Sequence changes in a nanobody designed against the chaperone NapD

The starting design was a 126-residue nanobody (VHH) modelled against the β-strands of the bacterial chaperone NapD.

Target sequence: MNISSIVVKTRPEHLDAVKASLAGVDLCDLHFSDELGRIVVTVEGTDDADETAKLKIIQALPHVIGADFSYTYSGDEQE

Starting nanobody sequence: QVQLQESGGGLVMTGGSLRLSCAVSGRTSSIFSVAWFRQAPGKEREFVSGMFVRIPLTYSADSVKDRFTISRDKTKNTVYLQMNSLKPEDTAVYYCAANRPHRHSYLKAVESYDYWGQGTQVTVSS

This is the structural model for those sequences.
């Protein structure tokens, strides 16, 4: 299992709606958001294809301006 | 496998500045965020300021966000807390903490941090 962080961007007026939509994404946890519409989530995936599919789901959510992977934490570096 | 060592505490006058350092060593590649907490006598440990290791974003308590700045020197694996315009109510032991990416973590909560330093005393006099 890999855990990857994703930075999600939205307009501030849509922040709460995007946070609610992210709560419905499987194996996706929200860790941070700010008043500027920046959101940090993590996704767990079985492989690169699974993580890419989750990124595409997030990119397609209403009001998401952008979403990009920032880092992948490999299983070797986790407990 | 992750060790945190704070330094830079001391006595400073009201209105003064101080920079705290947190040296991070060990298996640092798994660290998701690093944060500063503080504990005044008779109070619970409270969140001060934090940052992500791999994302250029920081987060701070409202009470300090205009006065304290968190930053990192990647080449030295050191996280800093620059404290300006210090007040007597900032007097506390300051702790550096780090975590791994966890399911369901809340980054301002003490419970979300896996590794802790021993603390450094900051005393702000009138």
């Amino acid at each position: 299992m890999n855990i990857s962080s994703i930075v999600v961007k939205t307009r501030p007026e849509h922040l709460d709606a995007v946070k609610a939509s992210l709560a419905g994404v499987d194996l996706c946890d929200l860790h941070f958001s700010d008043e500027l519409g920046r959101i940090v989530v993590t996704v767990e995936g079985t492989d690169d294809a699974d993580e890419t599919a989750k990124l595409k789901i997030i990119q397609a959510l209403p009001h998401v301006i952008g979403a990009d992977f920032s880092y992948t934490y490999s299983g070797d570096e986790q407990e | 496998q992750v060790q945190l060592q704070e330094s830079g505490g001391g006595l400073v006058m009201t209105g003064g500045s101080l920079r705290l350092s947190c040296a991070v060593s060990g298996r640092t590649s798994s660290i998701f965020s690093v944060a500063w907490f503080r504990q005044a006598p008779g109070k619970e440990r409270e969140f001060v300021s934090g940052m992500f290791v791999r994302i250029p974003l920081t987060y701070s308590a409202d009470s300090v966000k205009d006065r304290f700045t968190i930053s990192r020197d990647k080449t030295k694996n050191t996280v800093y807390l620059q404290m300006n315009s210090l007040k007597p109510e900032d007097t506390a032991v300051y702790y550096c903490a780090a975590n791994r990416p966890h399911r369901h973590s809340y980054l301002k909560a003490v419970e979300s941090y896996d590794y802790w330093g021993q603390g450094t005393q900051v005393t702000v006099s009138s």

All structures and outcomes were computed predictions of binding, with nothing measured. Residues were numbered sequentially along each chain, not by an antibody scheme.

All three CDR loops met the target. In CDR1, binder F32 lay against target H31, V40, T42 and Y73, while S29 and S30 reached target E77. In CDR2, F52, I55, L57 and Y59 covered target V7, F32, R38, V40 and S70, and R54 hydrogen-bonded to target Y71. In CDR3, R100 touched target E79, P101 rested on target I3 and Y73, R103 and H104 engaged target D29, and S105 and L107 met target H31.

Each design was made from, and compared with, the best one so far, called the template. All changes were in the binder.

Design 1. R100N+H104V ranked far lower than the starting template. R100 had rested against target E79, and H104 had hydrogen-bonded to target D29. The variant could not be placed reliably, so its contacts were unknown. Removing a positive charge near one acidic residue and a hydrogen-bonding group near another may have contributed, but the effects were not separated.

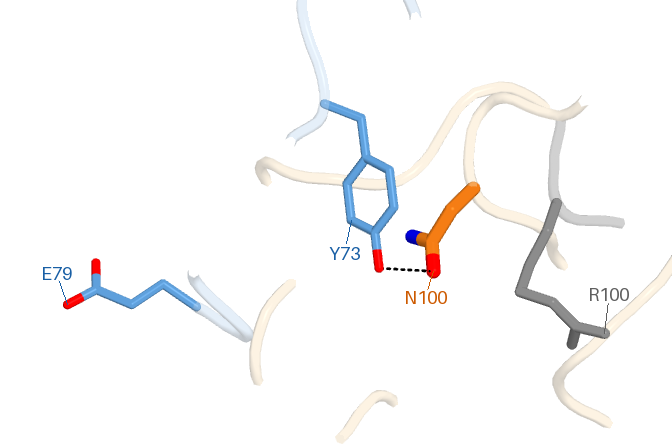
Binder change R100N near target Y73 and E79, with the old side chain in gray, the new one in orange and target residues in blue. Throughout, dashed lines are the polar contacts of just the one model drawn; some don't hold up in repeat predictions, and the text doesn't count them.

Design 2. S30N+F52H also ranked far lower and was discarded. S30 had touched target E77, and F52 had covered target F32 and V40. No dependable arrangement emerged for the new complex. Histidine is smaller and more polar than phenylalanine and plausibly suited that nonpolar patch poorly, although S30N could have shared responsibility.

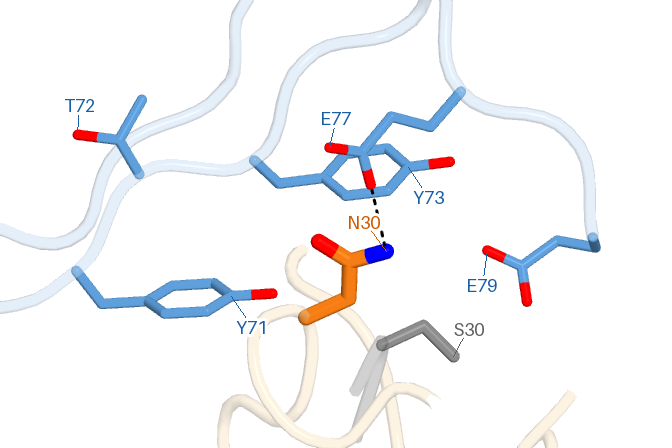
Binder change S30N near target Y71, Y73, E77 and E79.

Design 3. With F32Y+R100F, the design ranked lower, and the template stayed. Binder Y32 kept the packing against target H31, T42 and Y73 and added a hydrogen bond to target S5, but lost target V40. F100 found no stable partner where arginine had met target E79. Elsewhere, new contacts included binder Y59 with target D34 and Y106 with the backbone of target S33, while H104 lost its bond to target D29 and L107 left target H31. The additions apparently did not offset the losses.

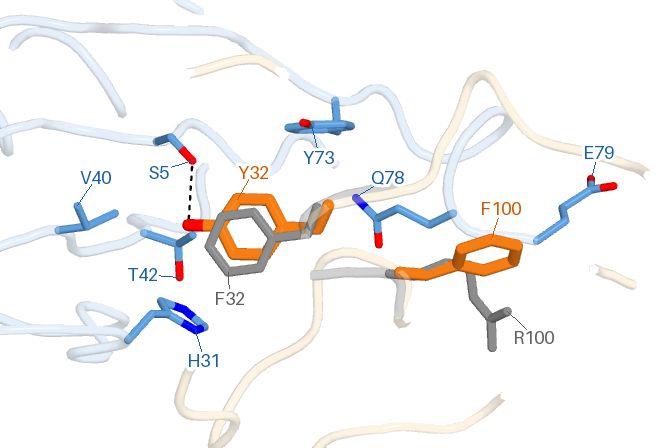
Binder changes F32Y+R100F among target S5, H31, V40, T42, Y73 and E79.

Design 4. F52Y+S105D ranked far below the template. The changes added a hydroxyl to the ring lying on target F32 and V40 and put a carboxylate where serine had hydrogen-bonded to target H31. Either group could be costly to bury, but this remained an inference because the variant had no trustworthy modelled position.

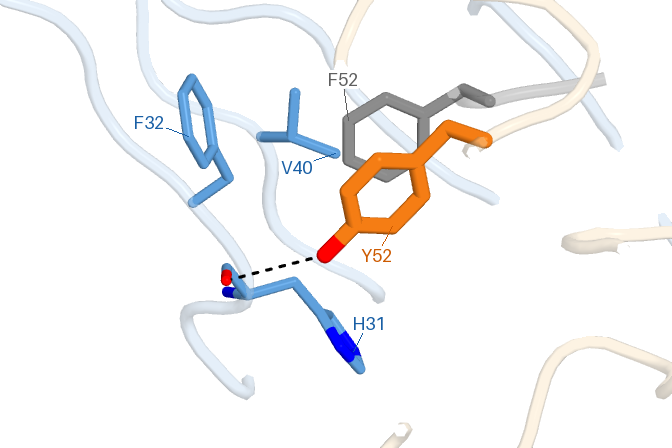
Binder change F52Y beside target H31, F32 and V40.

Design 5. Y59Q+S105H ranked lower and was not kept. Q59 still lay against target F32 and added a hydrogen bond to the backbone of target S33. H105 pressed against target H31 without the hydrogen bond that serine had made. Binder F52 gained contact with target H31 as L107 lost it, and the bonds from R54 to target Y71 and from H104 to target D29 disappeared. The bulkier residue at 105 may have disturbed its CDR3 neighbours.

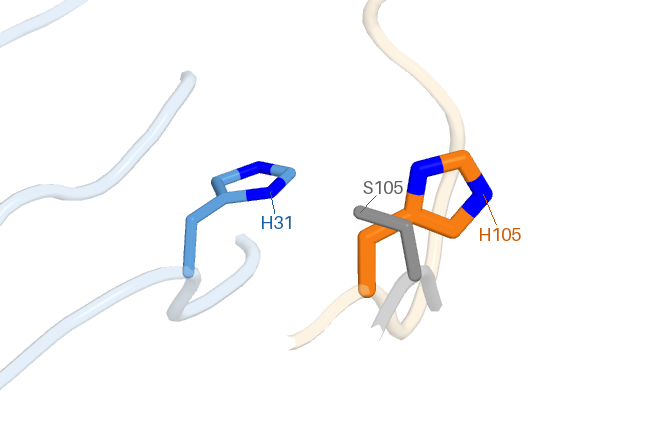
Binder change S105H beside target H31.

Design 6. The pair F32N+S105N ranked far lower, leaving the starting design as the template. Binder F32 had spanned target H31, V40, T42 and Y73, and S105 had bonded to target H31. The new contacts could not be assigned with confidence. A small polar amide probably could not replace the ring across that surface, though the extra bulk at 105 may also have mattered.

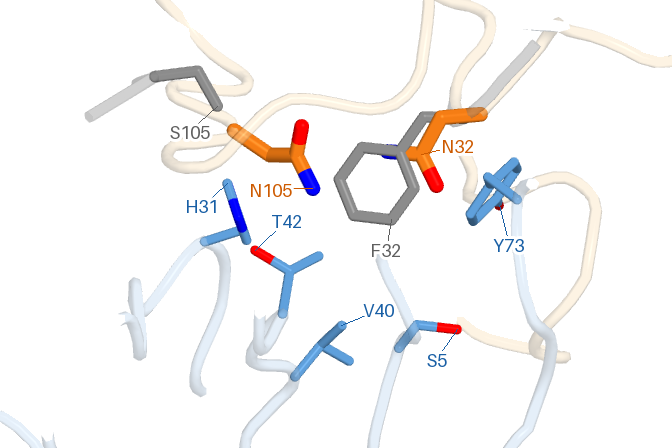
Binder changes F32N+S105N laid onto the earlier design's pose, with target S5, H31, V40, T42 and Y73.

Design 7. Y59W ranked higher and became the template. Tryptophan lay against target F32, as tyrosine had, and the only difference elsewhere was that binder R100 lost its packing against target E79. The broader indole ring may have covered the target phenylalanine better in this setting, but the contacts alone did not explain the gain.

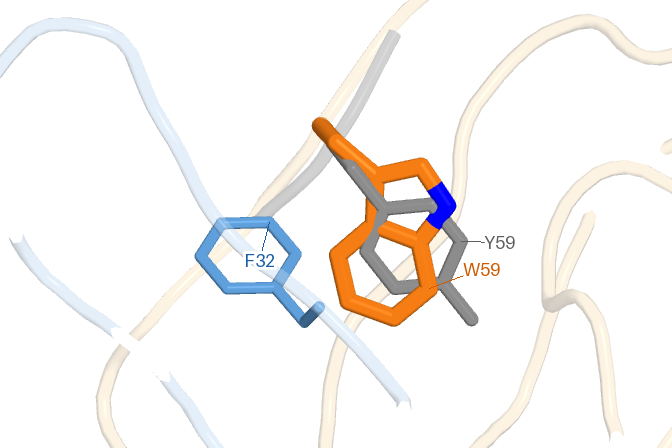
Binder change Y59W beside target F32.

Design 8. R54S+L57Y ranked about level with the new template and was not adopted. S54 stayed against target Y71 and added a backbone hydrogen bond with target S70. Y57 kept leucine's contacts with target F32 and R38 and extended to target V7 and V40, while binder S29 gained a backbone bond with target Y71. Wider contact thus brought no clear gain in predicted binding, although opposing effects of the two changes could not be excluded.

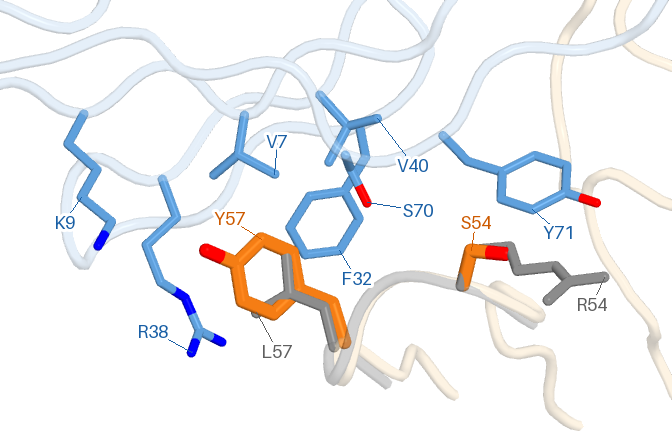
Binder changes R54S+L57Y among target V7, F32, R38, V40, S70 and Y71.

Design 9. The design carrying F52I+S105N ranked far lower and was dropped. In the template, F52 had covered target F32 and V40, and S105 had bonded to target H31, but the variant gave no reliable structure for comparison. Isoleucine is hydrophobic yet lacks a flat ring, so shape may have mattered at 52. However, S105N had also been present in design 6 and could have contributed to both declines.

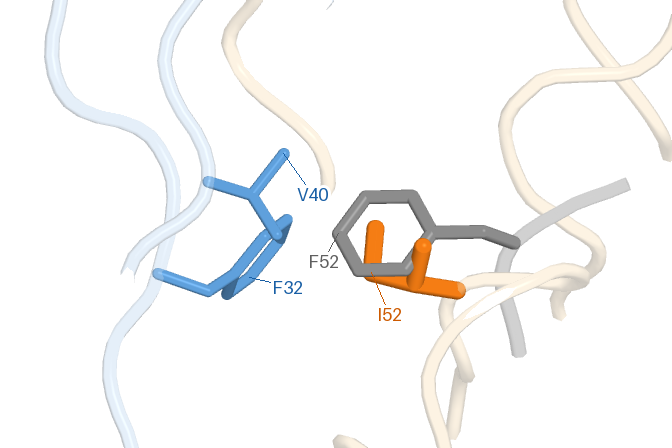
Binder change F52I beside target F32 and V40.

Design 10. R54H+L57I ranked higher, and both changes joined Y59W in the template. Where arginine had touched target Y71 alone, H54 lay against both Y71 and Y73. I57 kept the same partners as leucine, target F32 and R38, and binder I31 gained a backbone hydrogen bond with target Y73. A compact ring plausibly suited the pair of tyrosines, but neither change was tested alone.

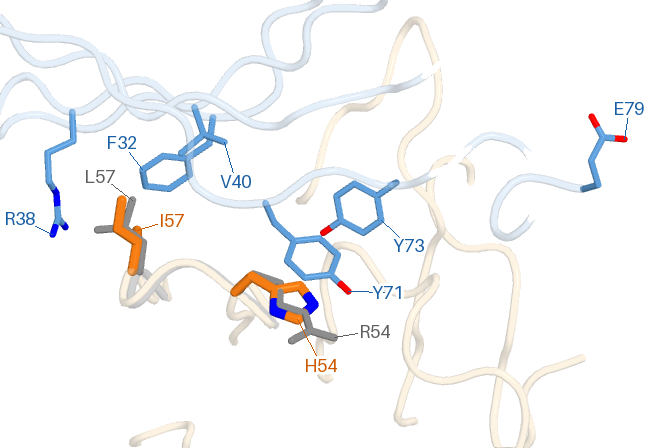
Binder changes R54H+L57I among target F32, R38, V40, Y71 and Y73.

Design 11. S29M+F52L ranked lower, so the template stood. M29 settled against target Y71, which serine had only grazed. L52 held on to target V40 but no longer reached target F32. Binder S105 and L107 gained backbone bonds with target H31 and K108 met target F32, whereas I31 lost its bond to target Y73 and P101 left target I3. The result was consistent with a preference for phenylalanine at 52, although every replacement there had come with a second change.

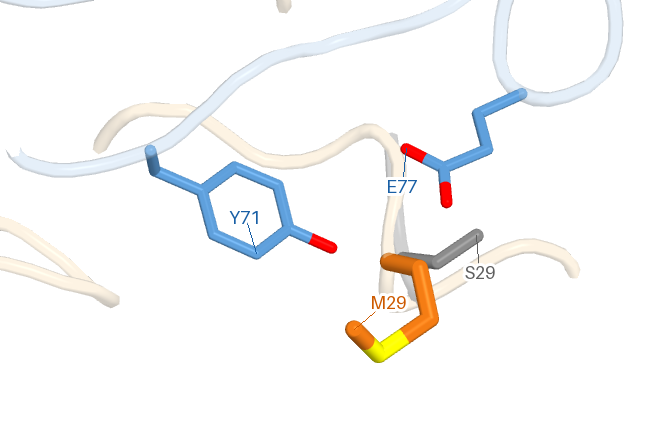
Binder change S29M near target Y71 and E77.

Design 12. W59Y+H104G left the ranking essentially unchanged and was not carried forward. Y59 kept the contact with target F32 and added target D34, while G104, like the template's histidine, only brushed target D29. Binder T58 and S105 gained backbone bonds with target R38 and H31, respectively, and Y106 met target L30. Meanwhile, I55 left target S70 and L107 left target H31. Neither the indole at 59 nor the imidazole at 104 appeared essential in this template.

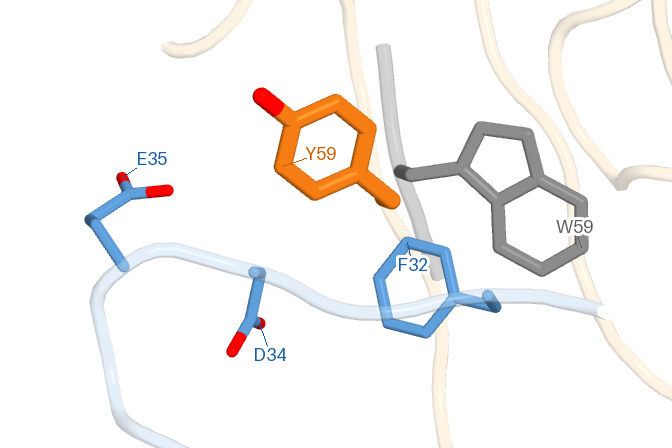
Binder change W59Y near target F32, D34 and E35.

Design 13. I31L+N99L ranked higher and was taken as the template. L31 preserved the backbone bond with target Y73, and position 99 had no persistent contact with the target before or after. The differences lay elsewhere: binder R103 gained packing against target L27, H104 and S105 formed backbone bonds with target D29 and H31, respectively, and binder F32 lost target Y73. One or both leucines may have acted indirectly, by adjusting how the loops sat.

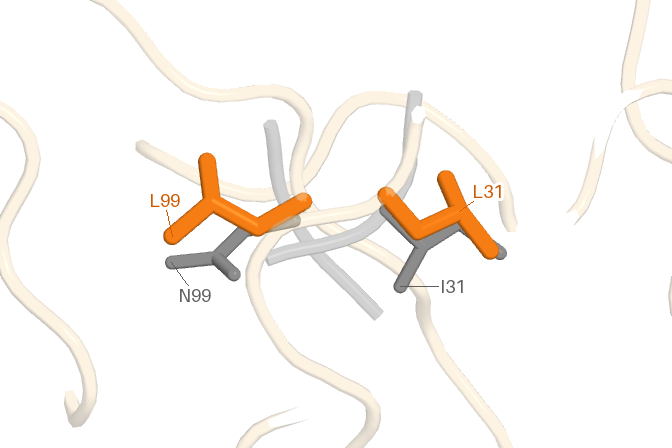
Binder changes I31L+N99L, with no target residue close enough to be drawn.

Design 14. With L31V+S105T, the design ranked lower and was set aside. V31 lost the backbone bond with target Y73 and made only marginal contact there. T105 lay against target H31 and hydrogen-bonded to it, replacing serine's backbone bond. Binder F32 regained target Y73, but R103 lost its packing against target E44. Both new residues branch close to the main chain, which may have shifted the backbone bonds, although the similarly branched isoleucine had supported the bond at 31.

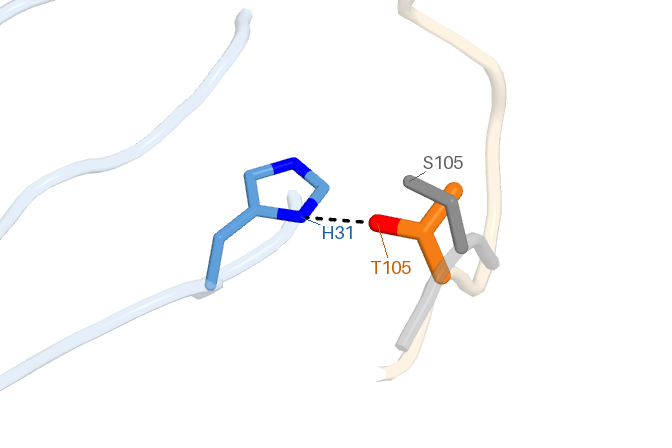
Binder change S105T beside target H31.

Design 15. F32Y+H102R ranked below the template. Binder Y32 hydrogen-bonded to target H31 and touched target T42 and Y73, but lost target V40, as in design 3. R102, like histidine, only skimmed the target. Binder H104 and S105 lost their backbone bonds, although H104 bonded to target D29 in another way and R103 gained a backbone bond with target H31. The two tyrosine designs suggested that a hydroxyl drew the ring away from target V40, but neither isolated that change.

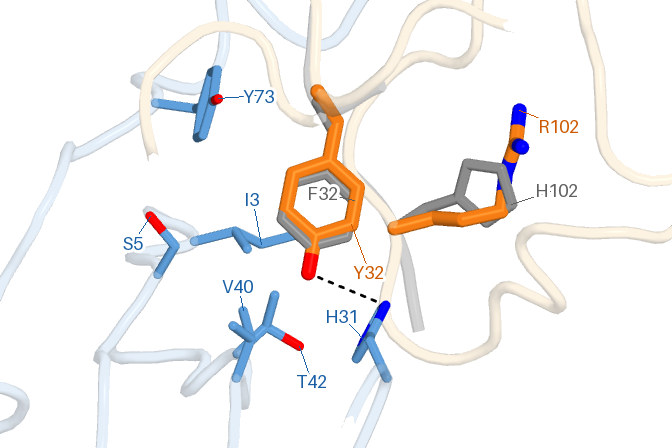
Binder changes F32Y+H102R among target I3, S5, H31, V40, T42 and Y73.

Design 16. W59Y alone ranked about the same as the template, which retained tryptophan. Either ring lay against target F32, and binder R100 gained a contact with target Q78. Together with design 12, this suggested that the advantage of tryptophan in design 7 depended on the surrounding sequence.

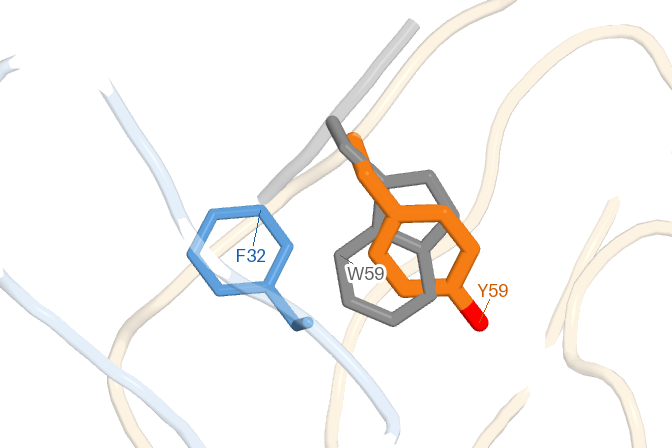
Binder change W59Y beside target F32.

Design 17. P101K ranked far lower and was rejected. Lysine kept proline's contacts with target I3 and Y73 and added target T42. However, binder F32 exchanged target V40 for Y73, and R103 lost its packing against target L27 and D29, while L107 gained target F32. Because this change stood alone, the decline could be assigned to it. Proline's rigid ring probably helped shape CDR3, and a flexible, charged side chain may also have been unfavorable beside target I3.

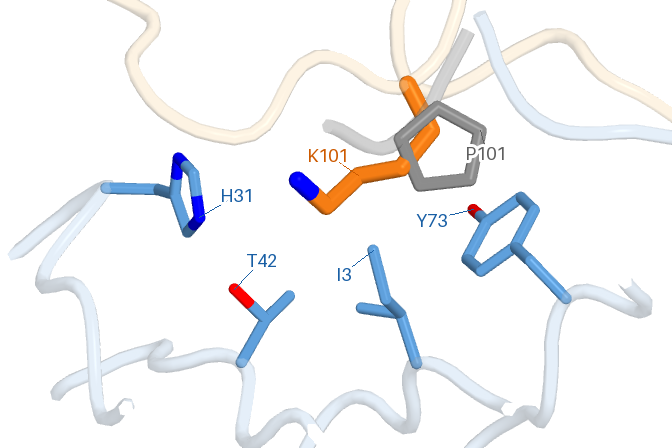
Binder change P101K among target I3, H31, T42 and Y73.

The best design overall was design 13, which carried I31L+R54H+L57I+Y59W+N99L. It ranked far higher than the starting design, and its interface was predicted with confidence.

Final nanobody sequence: QVQLQESGGGLVMTGGSLRLSCAVSGRTSSLFSVAWFRQAPGKEREFVSGMFVHIPITWSADSVKDRFTISRDKTKNTVYLQMNSLKPEDTAVYYCAALRPHRHSYLKAVESYDYWGQGTQVTVSS

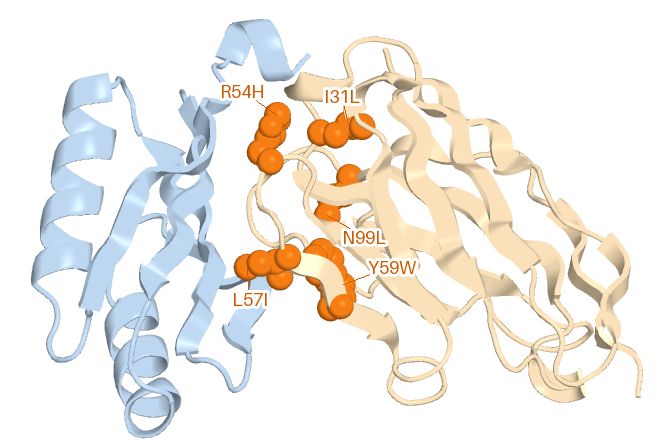
The whole final complex, with the target in pale blue, the binder in pale orange and the side chains that differ from the start as orange spheres.

Against NapD, the predictions favored a binder that covered the strands with nonpolar side chains. Phenylalanine was preferred at binder position 32, over target H31, V40 and T42, and at 52, over target F32 and V40. Around them, I55 met target V7, V40 and S70, I57 met target F32 and R38, and either tryptophan or tyrosine at 59 served against target F32 in the later templates. H54, against target Y71 and Y73, was favored together with I57. Likewise, L31, with its backbone bond to target Y73, was favored together with L99.

In CDR3, the predictions favored proline at 101 and a small serine at 105, with backbone bonds from 104 and 105 to target D29 and H31. The best design also matched the acidic residues with arginines, R100 forming a salt bridge with target E79 and R103 with target D29 and E44. The clearest change to avoid was lysine at 101. On the less direct evidence of paired changes, the predictions also disfavored polar groups at 32 or 52, aliphatic replacements at 52 and larger residues at 105, even where new hydrogen bonds formed.